Student: The target is an HNH endonuclease signature motif containing protein from Sporomusa: MMVTPIPKTPRVSDRKTFERCKSETCEVDGSPTYGIGPHHIITRGASGPDIPENLIQLCWTCHYVKIPAGKYSQDFLFGVVGRRLRKSGEECRKAVRRAMGYAVT

The starting nanobody, numbered sequentially along its chain, is: QVQLAESGGGLVQPGGSLRLSCSASGGILELFHAGWYRQAPGKQRELVASIGLMPPEITNYADSVKGRFTISRDNVEKRVYLEMNNLKPEDTAVYYCNALGLNGEYWGQGTQVTVSS

The two are predicted to dock like this:
């Protein structure tokens, strides 16, 4: 028996927001980023939106070594972003889910 | 299963002081960052103060509490403190300890701070 998938909203794409979230320093460890764009916590492949709550600026090591190695949970990353946005990591995750068209509390 | 516990809340007159404490239990935890949030009735939870627990140890404060509140930590006892001075009625809220570890975000149960004449 198959359950019909609920249609999702289109991925929120916003180049201006993506560019505004770029930073010269890694939000996790303070290292230089050398022009690497921010990381999507919920990835583009999972329809992760271009909103500040989903974008974290990382250095090369964090982005290309530590993220793929599973060193940082999503809740940790949302928490780091939350510090910049003056909200909790949970509130950041809710904003991301809302932008993806999911029901939130 | 890390648990955070707050203490030090209570009733105080305007101009008074309180010191909140937060401790972690439930195993070895690599904490990256800690903070204090507060939630007044009918309002959203807001970040009050935060402190990095690994060098560099950067502190941040909400504008409404700068100069009155101080966040600090004790690495040996694994405690985080919020020293609150010159308290005002608008500081009345439930205060929550928050910590970021590599495996997630952790919260305490909250401690009530009431500033009333």

Tutor: Every structure and outcome here is a computed prediction, not a laboratory measurement.

Student: Would H33F+G101S+N103L+G104K be a gain or a loss for binding?

Tutor: A large predicted loss, with no reliable placement on the target. In the nanobody's CDR1, His33 hydrogen-bonds to target Arg83, which phenylalanine's side chain cannot do. In CDR3, Gly101 grazes target Phe76, while the backbones of Asn103 and Gly104 bond to target Ser73. Larger side chains may disturb that loop.

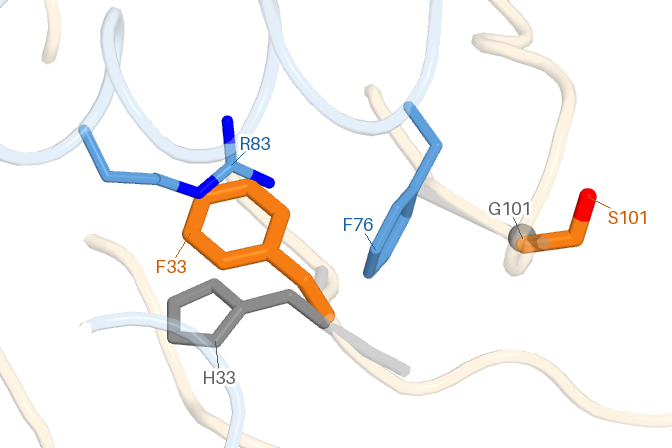
H33F and G101S overlaid on the parent pose near Phe76 and Arg83, with old side chains gray, new ones orange and target residues blue. Throughout, dashed lines are the polar contacts of just the one model drawn; the description keeps to bonds found in a majority of the models.

Student: Indicate whether H33N+G35D+S50E+L102V raises, lowers or preserves binding.

Tutor: It lowers predicted binding sharply, leaving the pose uncertain. Valine shortens Leu102, which rests against target Tyr72 and Phe76. His33 is replaced again, and acids at 35 and 50, both beside target Arg83, bring no rescue despite their complementary charge.

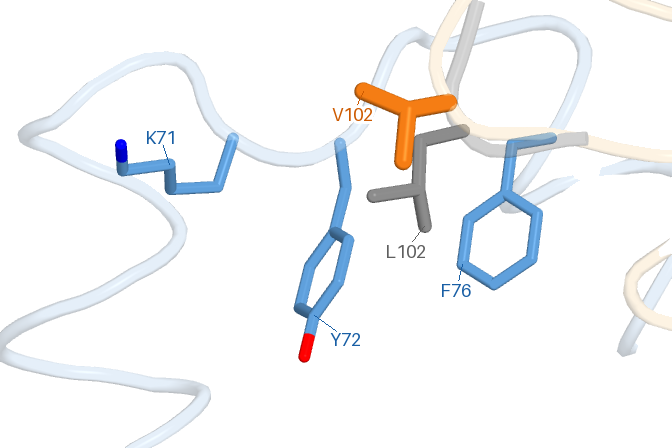
L102V overlaid on the parent pose near target Lys71, Tyr72 and Phe76.

Student: How would you describe the impact of F32I+L100K?

Tutor: Strongly negative, most likely, with no dependable pose. Phe32 covers target Val28 and Phe76, and Leu100 lies against target Phe76, Gly79, Val80 and Arg83. Isoleucine removes a ring, while lysine brings positive charge to a greasy patch bordered by arginine.

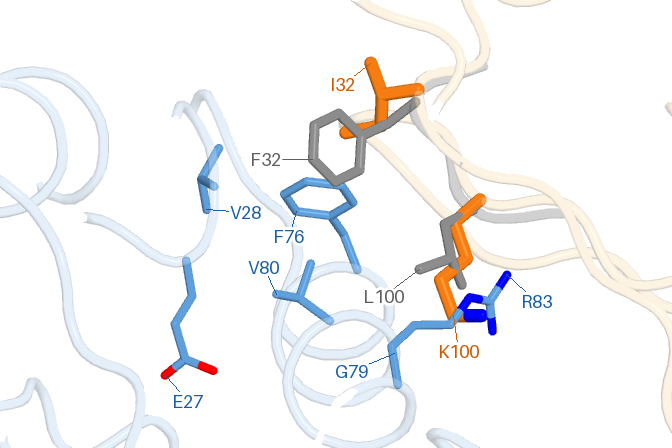
F32I and L100K overlaid on the parent pose near target Val28, Phe76, Val80 and Arg83.

Student: Is F32I+L100H a gain or a loss?

Tutor: A large predicted loss, again without a clear pose. Histidine's polar ring may suit that patch poorly, but both designs share F32I, so position 100 cannot take the blame alone.

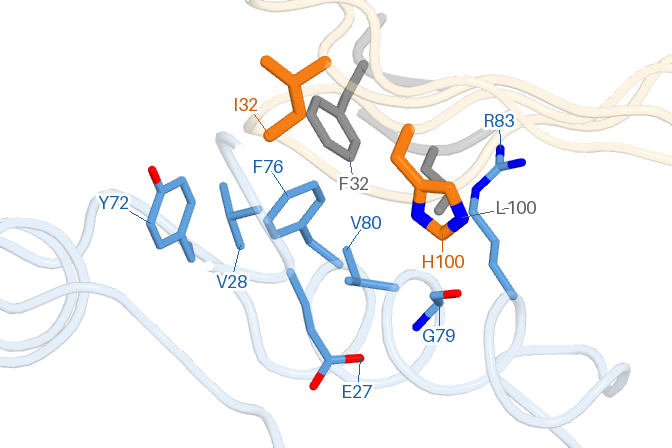
F32I and L100H near target Val28, Phe76, Val80 and Arg83.

Student: Does G35N+L100W+N103A+E105G raise, lower or preserve binding?

Tutor: It lowers it greatly in the model, and no convincing complex forms. Tryptophan may be too bulky for Leu100's place, and glycine removes Glu105's hydrogen bonds to the backbone of target Gly89 and Glu90. The mutations beside target Arg83 and Ser73 could also contribute.

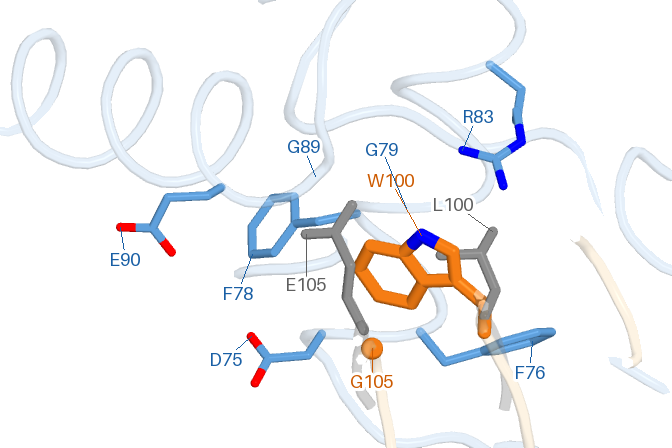
L100W and E105G overlaid on the parent pose near target Phe76, Arg83, Gly89 and Glu90.

Student: What is the impact of F32Y+P56K?

Tutor: Positive, most likely, and this becomes the parent sequence. Tyr32 keeps the ring contact with target Phe76 but loses Val28, while the binder's Leu102 picks up target Lys71. Position 56, in CDR2, has no steady contact before or after. These contacts do not clearly explain the gain.

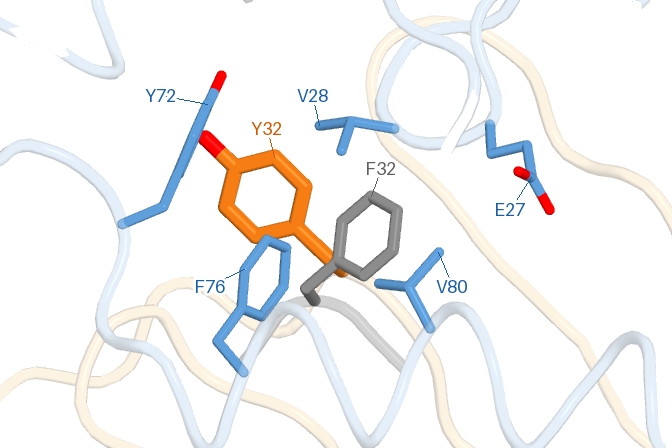
F32Y near target Glu27, Val28, Tyr72, Phe76 and Val80.

Student: Would H33A+E57A+G101T+N103K be a gain or a loss?

Tutor: A large predicted gain, so all four join the parent sequence. His33 only brushes target Val80 and Arg83 in the preceding design, whereas Ala33 sits against Arg83. Position 57 still has no steady contact, Thr101 grazes target Phe76, and Lys103 keeps the backbone bond to target Ser73.

Leu102 loses target Lys71, but Tyr32 now hydrogen-bonds to the backbone of target Glu27 and Val28 and touches Val80. Perhaps the smaller neighbor lets tyrosine settle in, though no mutation is isolated.

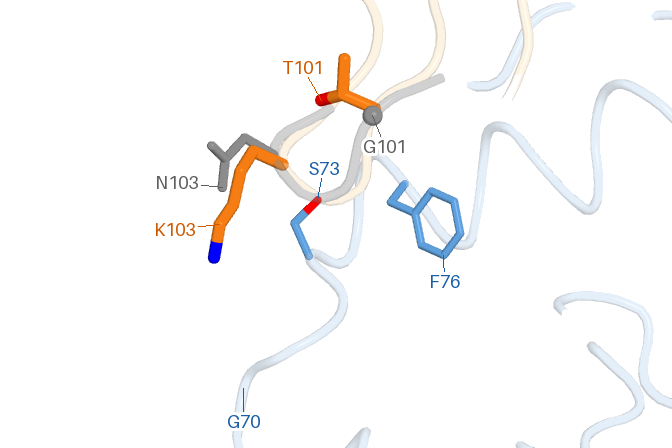
G101T and N103K near target Gly70, Ser73 and Phe76.

Student: Indicate what L102A+G104R does to binding.

Tutor: It lowers predicted binding steeply, with no trustworthy pose. Alanine lacks leucine's reach toward target Tyr72 and Phe76. Gly104 skims target Ser73, Asp75 and Phe76, where a side chain may not fit, even one that could pair with aspartate.

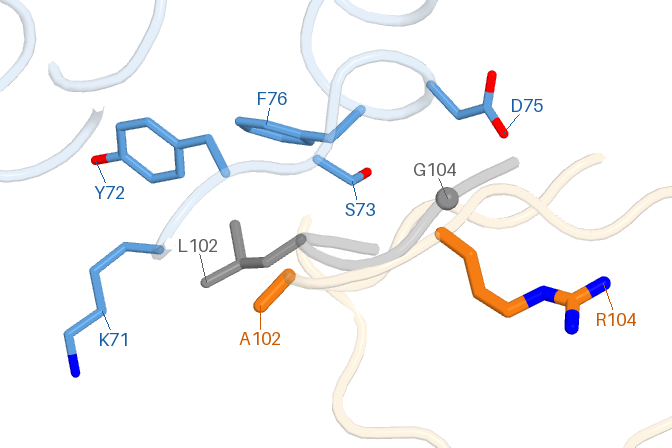
L102A and G104R overlaid on the parent pose near target Tyr72, Ser73, Asp75 and Phe76.

Student: How would you describe L100Y+T101V+L102R+G104S?

Tutor: Very negative, most likely, and the placement is unresolved. Both leucines flanking target Phe76 give way to larger, more polar residues. That seems costlier than the similarly sized valine at 101, though serine at 104 may also constrain the loop.

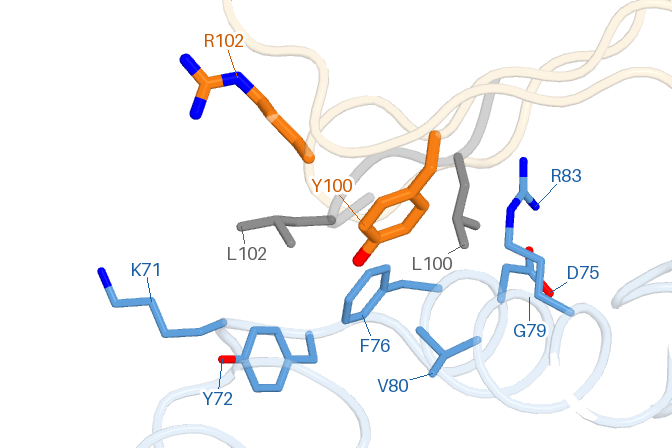
L100Y and L102R overlaid on the parent pose near target Tyr72, Phe76, Val80 and Arg83.

Student: Is Y32F+P55N+L100M+E105L a gain or a loss?

Tutor: A large predicted loss, without a settled pose. Phe32 lacks the hydroxyl for bonding to the target backbone, and Leu105 lacks glutamate's hydrogen-bonding group. Pro55, which touches target Asp29, is gone too, so methionine's fit at 100 remains unclear.

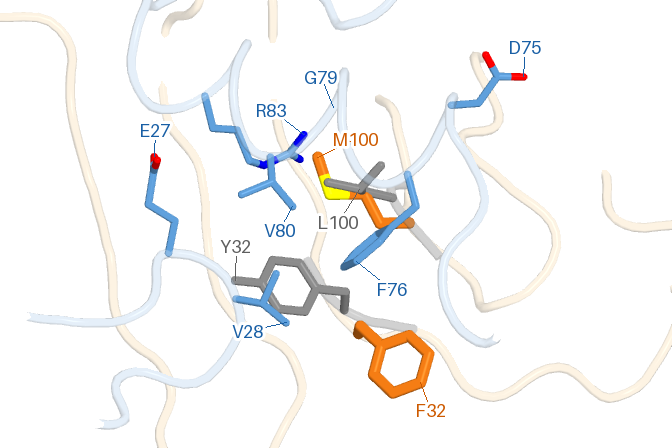
Y32F and L100M overlaid on the parent pose near target Glu27, Val28, Phe76 and Val80.

Student: Does P55M+N98L+L100I+T101D raise, lower or preserve binding?

Tutor: It lowers predicted binding greatly, and the nanobody docks differently. Asn98's hydrogen bond to target Arg83 disappears, and Leu98 and Ile100 lie against target Trp60 instead. Met55 leaves target Asp29 to graze Pro68, and Asp101 has no steady partner. The new hydrophobic contacts apparently cannot replace the original site.

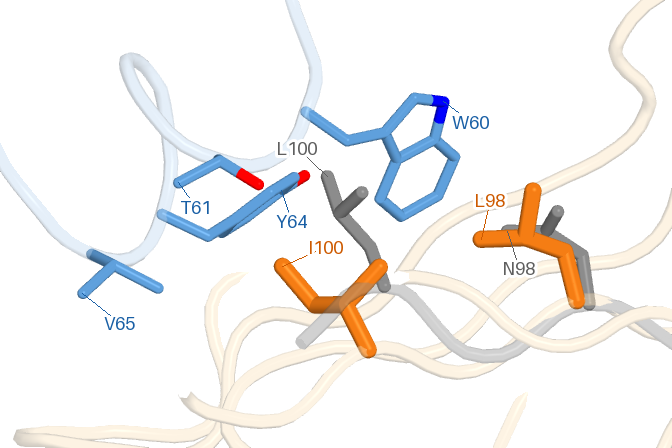
N98L and L100I near target Trp60, Thr61, Tyr64 and Val65, with the parent overlaid on the new pose.

Student: What impact does P55G+L102A have?

Tutor: Strongly negative, most likely, with no credible pose. Glycine removes the proline against target Asp29 and may loosen CDR2. Alanine again trims the contact with target Tyr72 and Phe76, making L102A a recurring suspect.

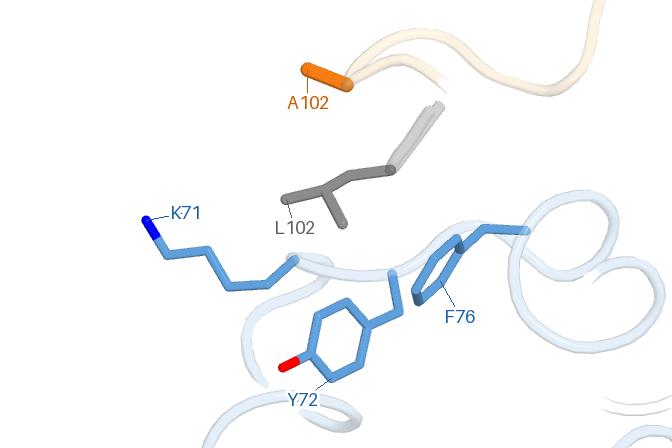
L102A overlaid on the parent pose near target Lys71, Tyr72 and Phe76.

Student: Would Y32K+A34V+L100F+T101M be a gain or a loss?

Tutor: A large predicted loss, with the docking left uncertain. Lysine removes the ring lying against target Val28, Phe76 and Val80. The other mutations add bulk near target Phe76 and Arg83, so crowding is also plausible.

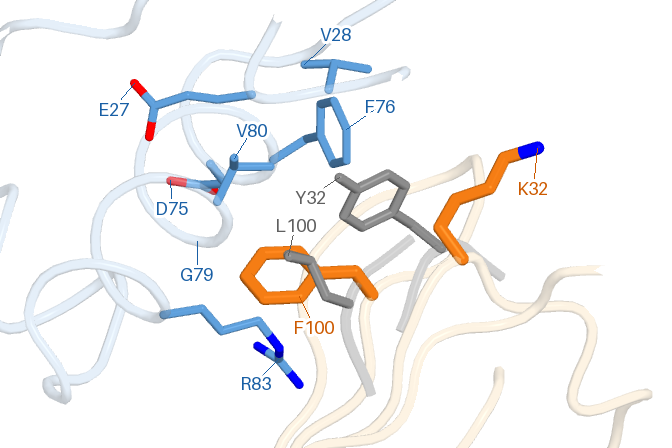
Y32K and L100F overlaid on the parent pose near target Val28, Phe76, Val80 and Arg83.

Student: Indicate whether G35A+E105R raises, lowers or preserves binding.

Tutor: It lowers it sharply in the prediction, leaving no firm pose. Glu105 sits near the like charge of target Glu90, so arginine looks attractive, but it cannot accept hydrogen bonds from the target backbone as glutamate can. Alternatively, alanine at 35 may crowd target Arg83.

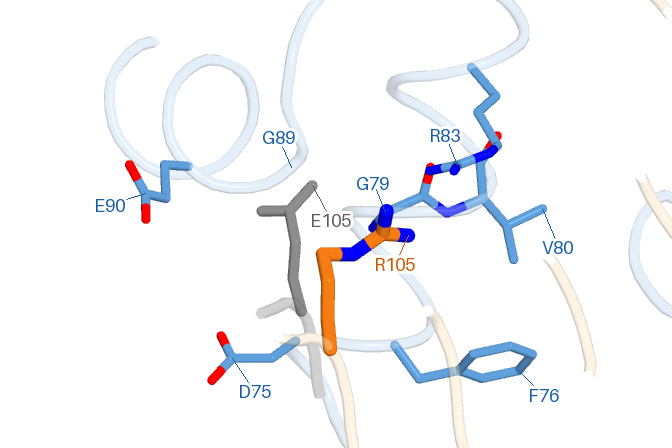
E105R overlaid on the parent pose near target Arg83, Gly89 and Glu90.

Student: How would you describe Y32F+P55G+K103R+G104R?

Tutor: Very negative, most likely, without a reliable complex. Tyr32's hydroxyl and Pro55's ring are lost beside target Glu27 to Asp29. Lys103 bonds to target Ser73 through its backbone, so arginine offers no obvious benefit, and Gly104 becomes much bulkier.

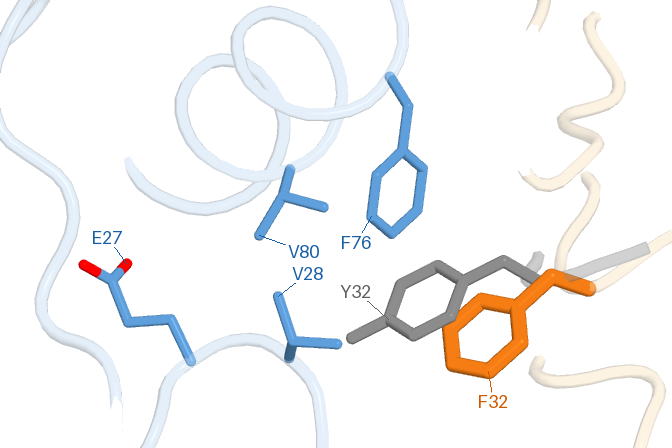
Y32F overlaid on the parent pose near target Glu27, Val28, Phe76 and Val80.

Student: Is K103R+G104F a gain or a loss?

Tutor: A large predicted loss, and the pose is undetermined. Arginine preserves the charge at 103, so I suspect the ring at 104 more. Glycine's small size or flexibility may let CDR3 lie along target Ser73.

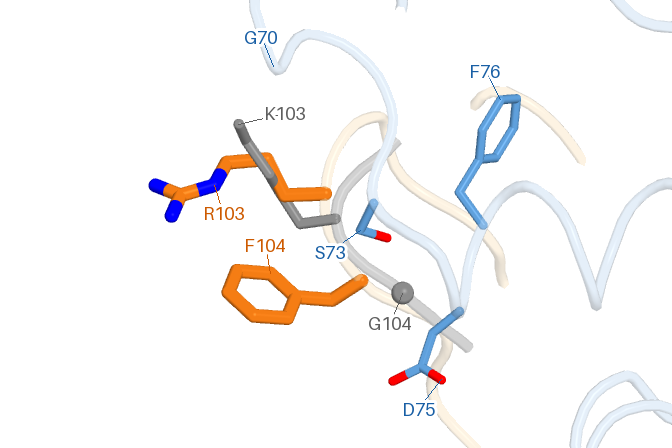
K103R and G104F overlaid on the parent pose near target Ser73, Asp75 and Phe76.

Student: Does P55N+L100N raise, lower or preserve binding?

Tutor: It lowers predicted binding greatly, with no clear placement. Asparagine is close to leucine in size but polar, probably a poor match for target Phe76 and Val80. Losing Pro55 beside target Asp29 may add to the cost.

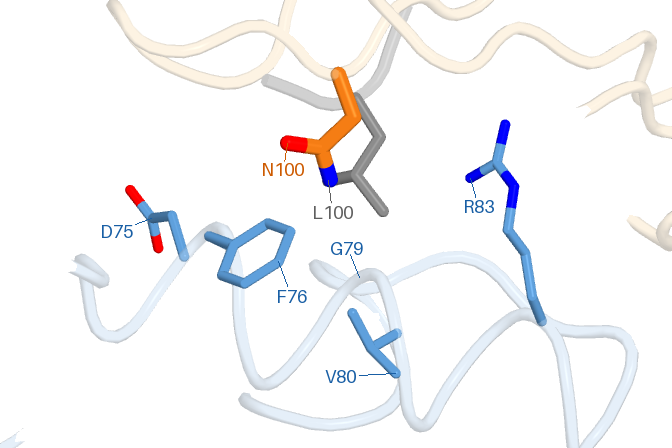
L100N overlaid on the parent pose near target Phe76, Gly79, Val80 and Arg83.

Student: Which design comes out best overall?

Tutor: The one carrying F32Y+H33A+P56K+E57A+G101T+N103K, predicted to be far better than the start, with a confidently modelled interface: QVQLAESGGGLVQPGGSLRLSCSASGGILELYAAGWYRQAPGKQRELVASIGLMPKAITNYADSVKGRFTISRDNVEKRVYLEMNNLKPEDTAVYYCNALTLKGEYWGQGTQVTVSS

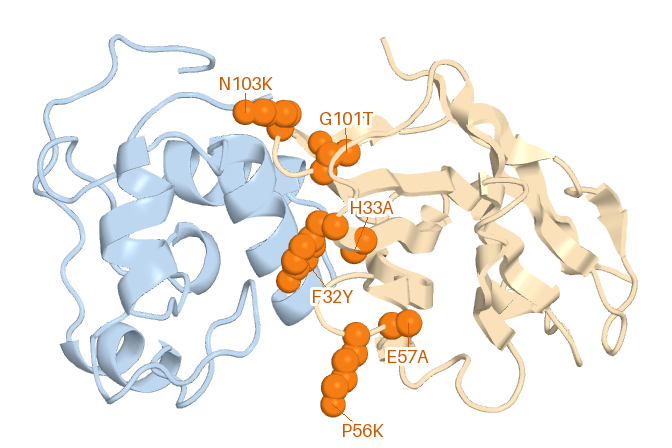
The final complex, with the target pale blue, the binder pale orange and side chains that differ from the start as orange spheres.

Student: What does this target want from a binder?

Tutor: The predictions favor hydrophobic cover around target Phe76, supplied by Leu100, Leu102 and Tyr32, with the tyrosine also bonding to the backbone of target Glu27 and Val28. Around target Arg83, they favor a small Ala33 and neutral hydrogen-bonding partners at Tyr37, Ser50 and Asn98.

The CDR3 backbone at 102 and 103 holds target Ser73, Glu105 bonds to the backbone of target Gly89 and Glu90, and Pro55 meets target Asp29. The framework contributes too, with Leu47 and Tyr61 at target Arg86 and Trp107 at target Ser88 and Glu90.

The predictions argue against replacing either CDR3 leucine, Pro55 or Glu105, and against adding side chains at Gly35 or Gly104. Every design combines mutations, however, so each individual preference remains an inference.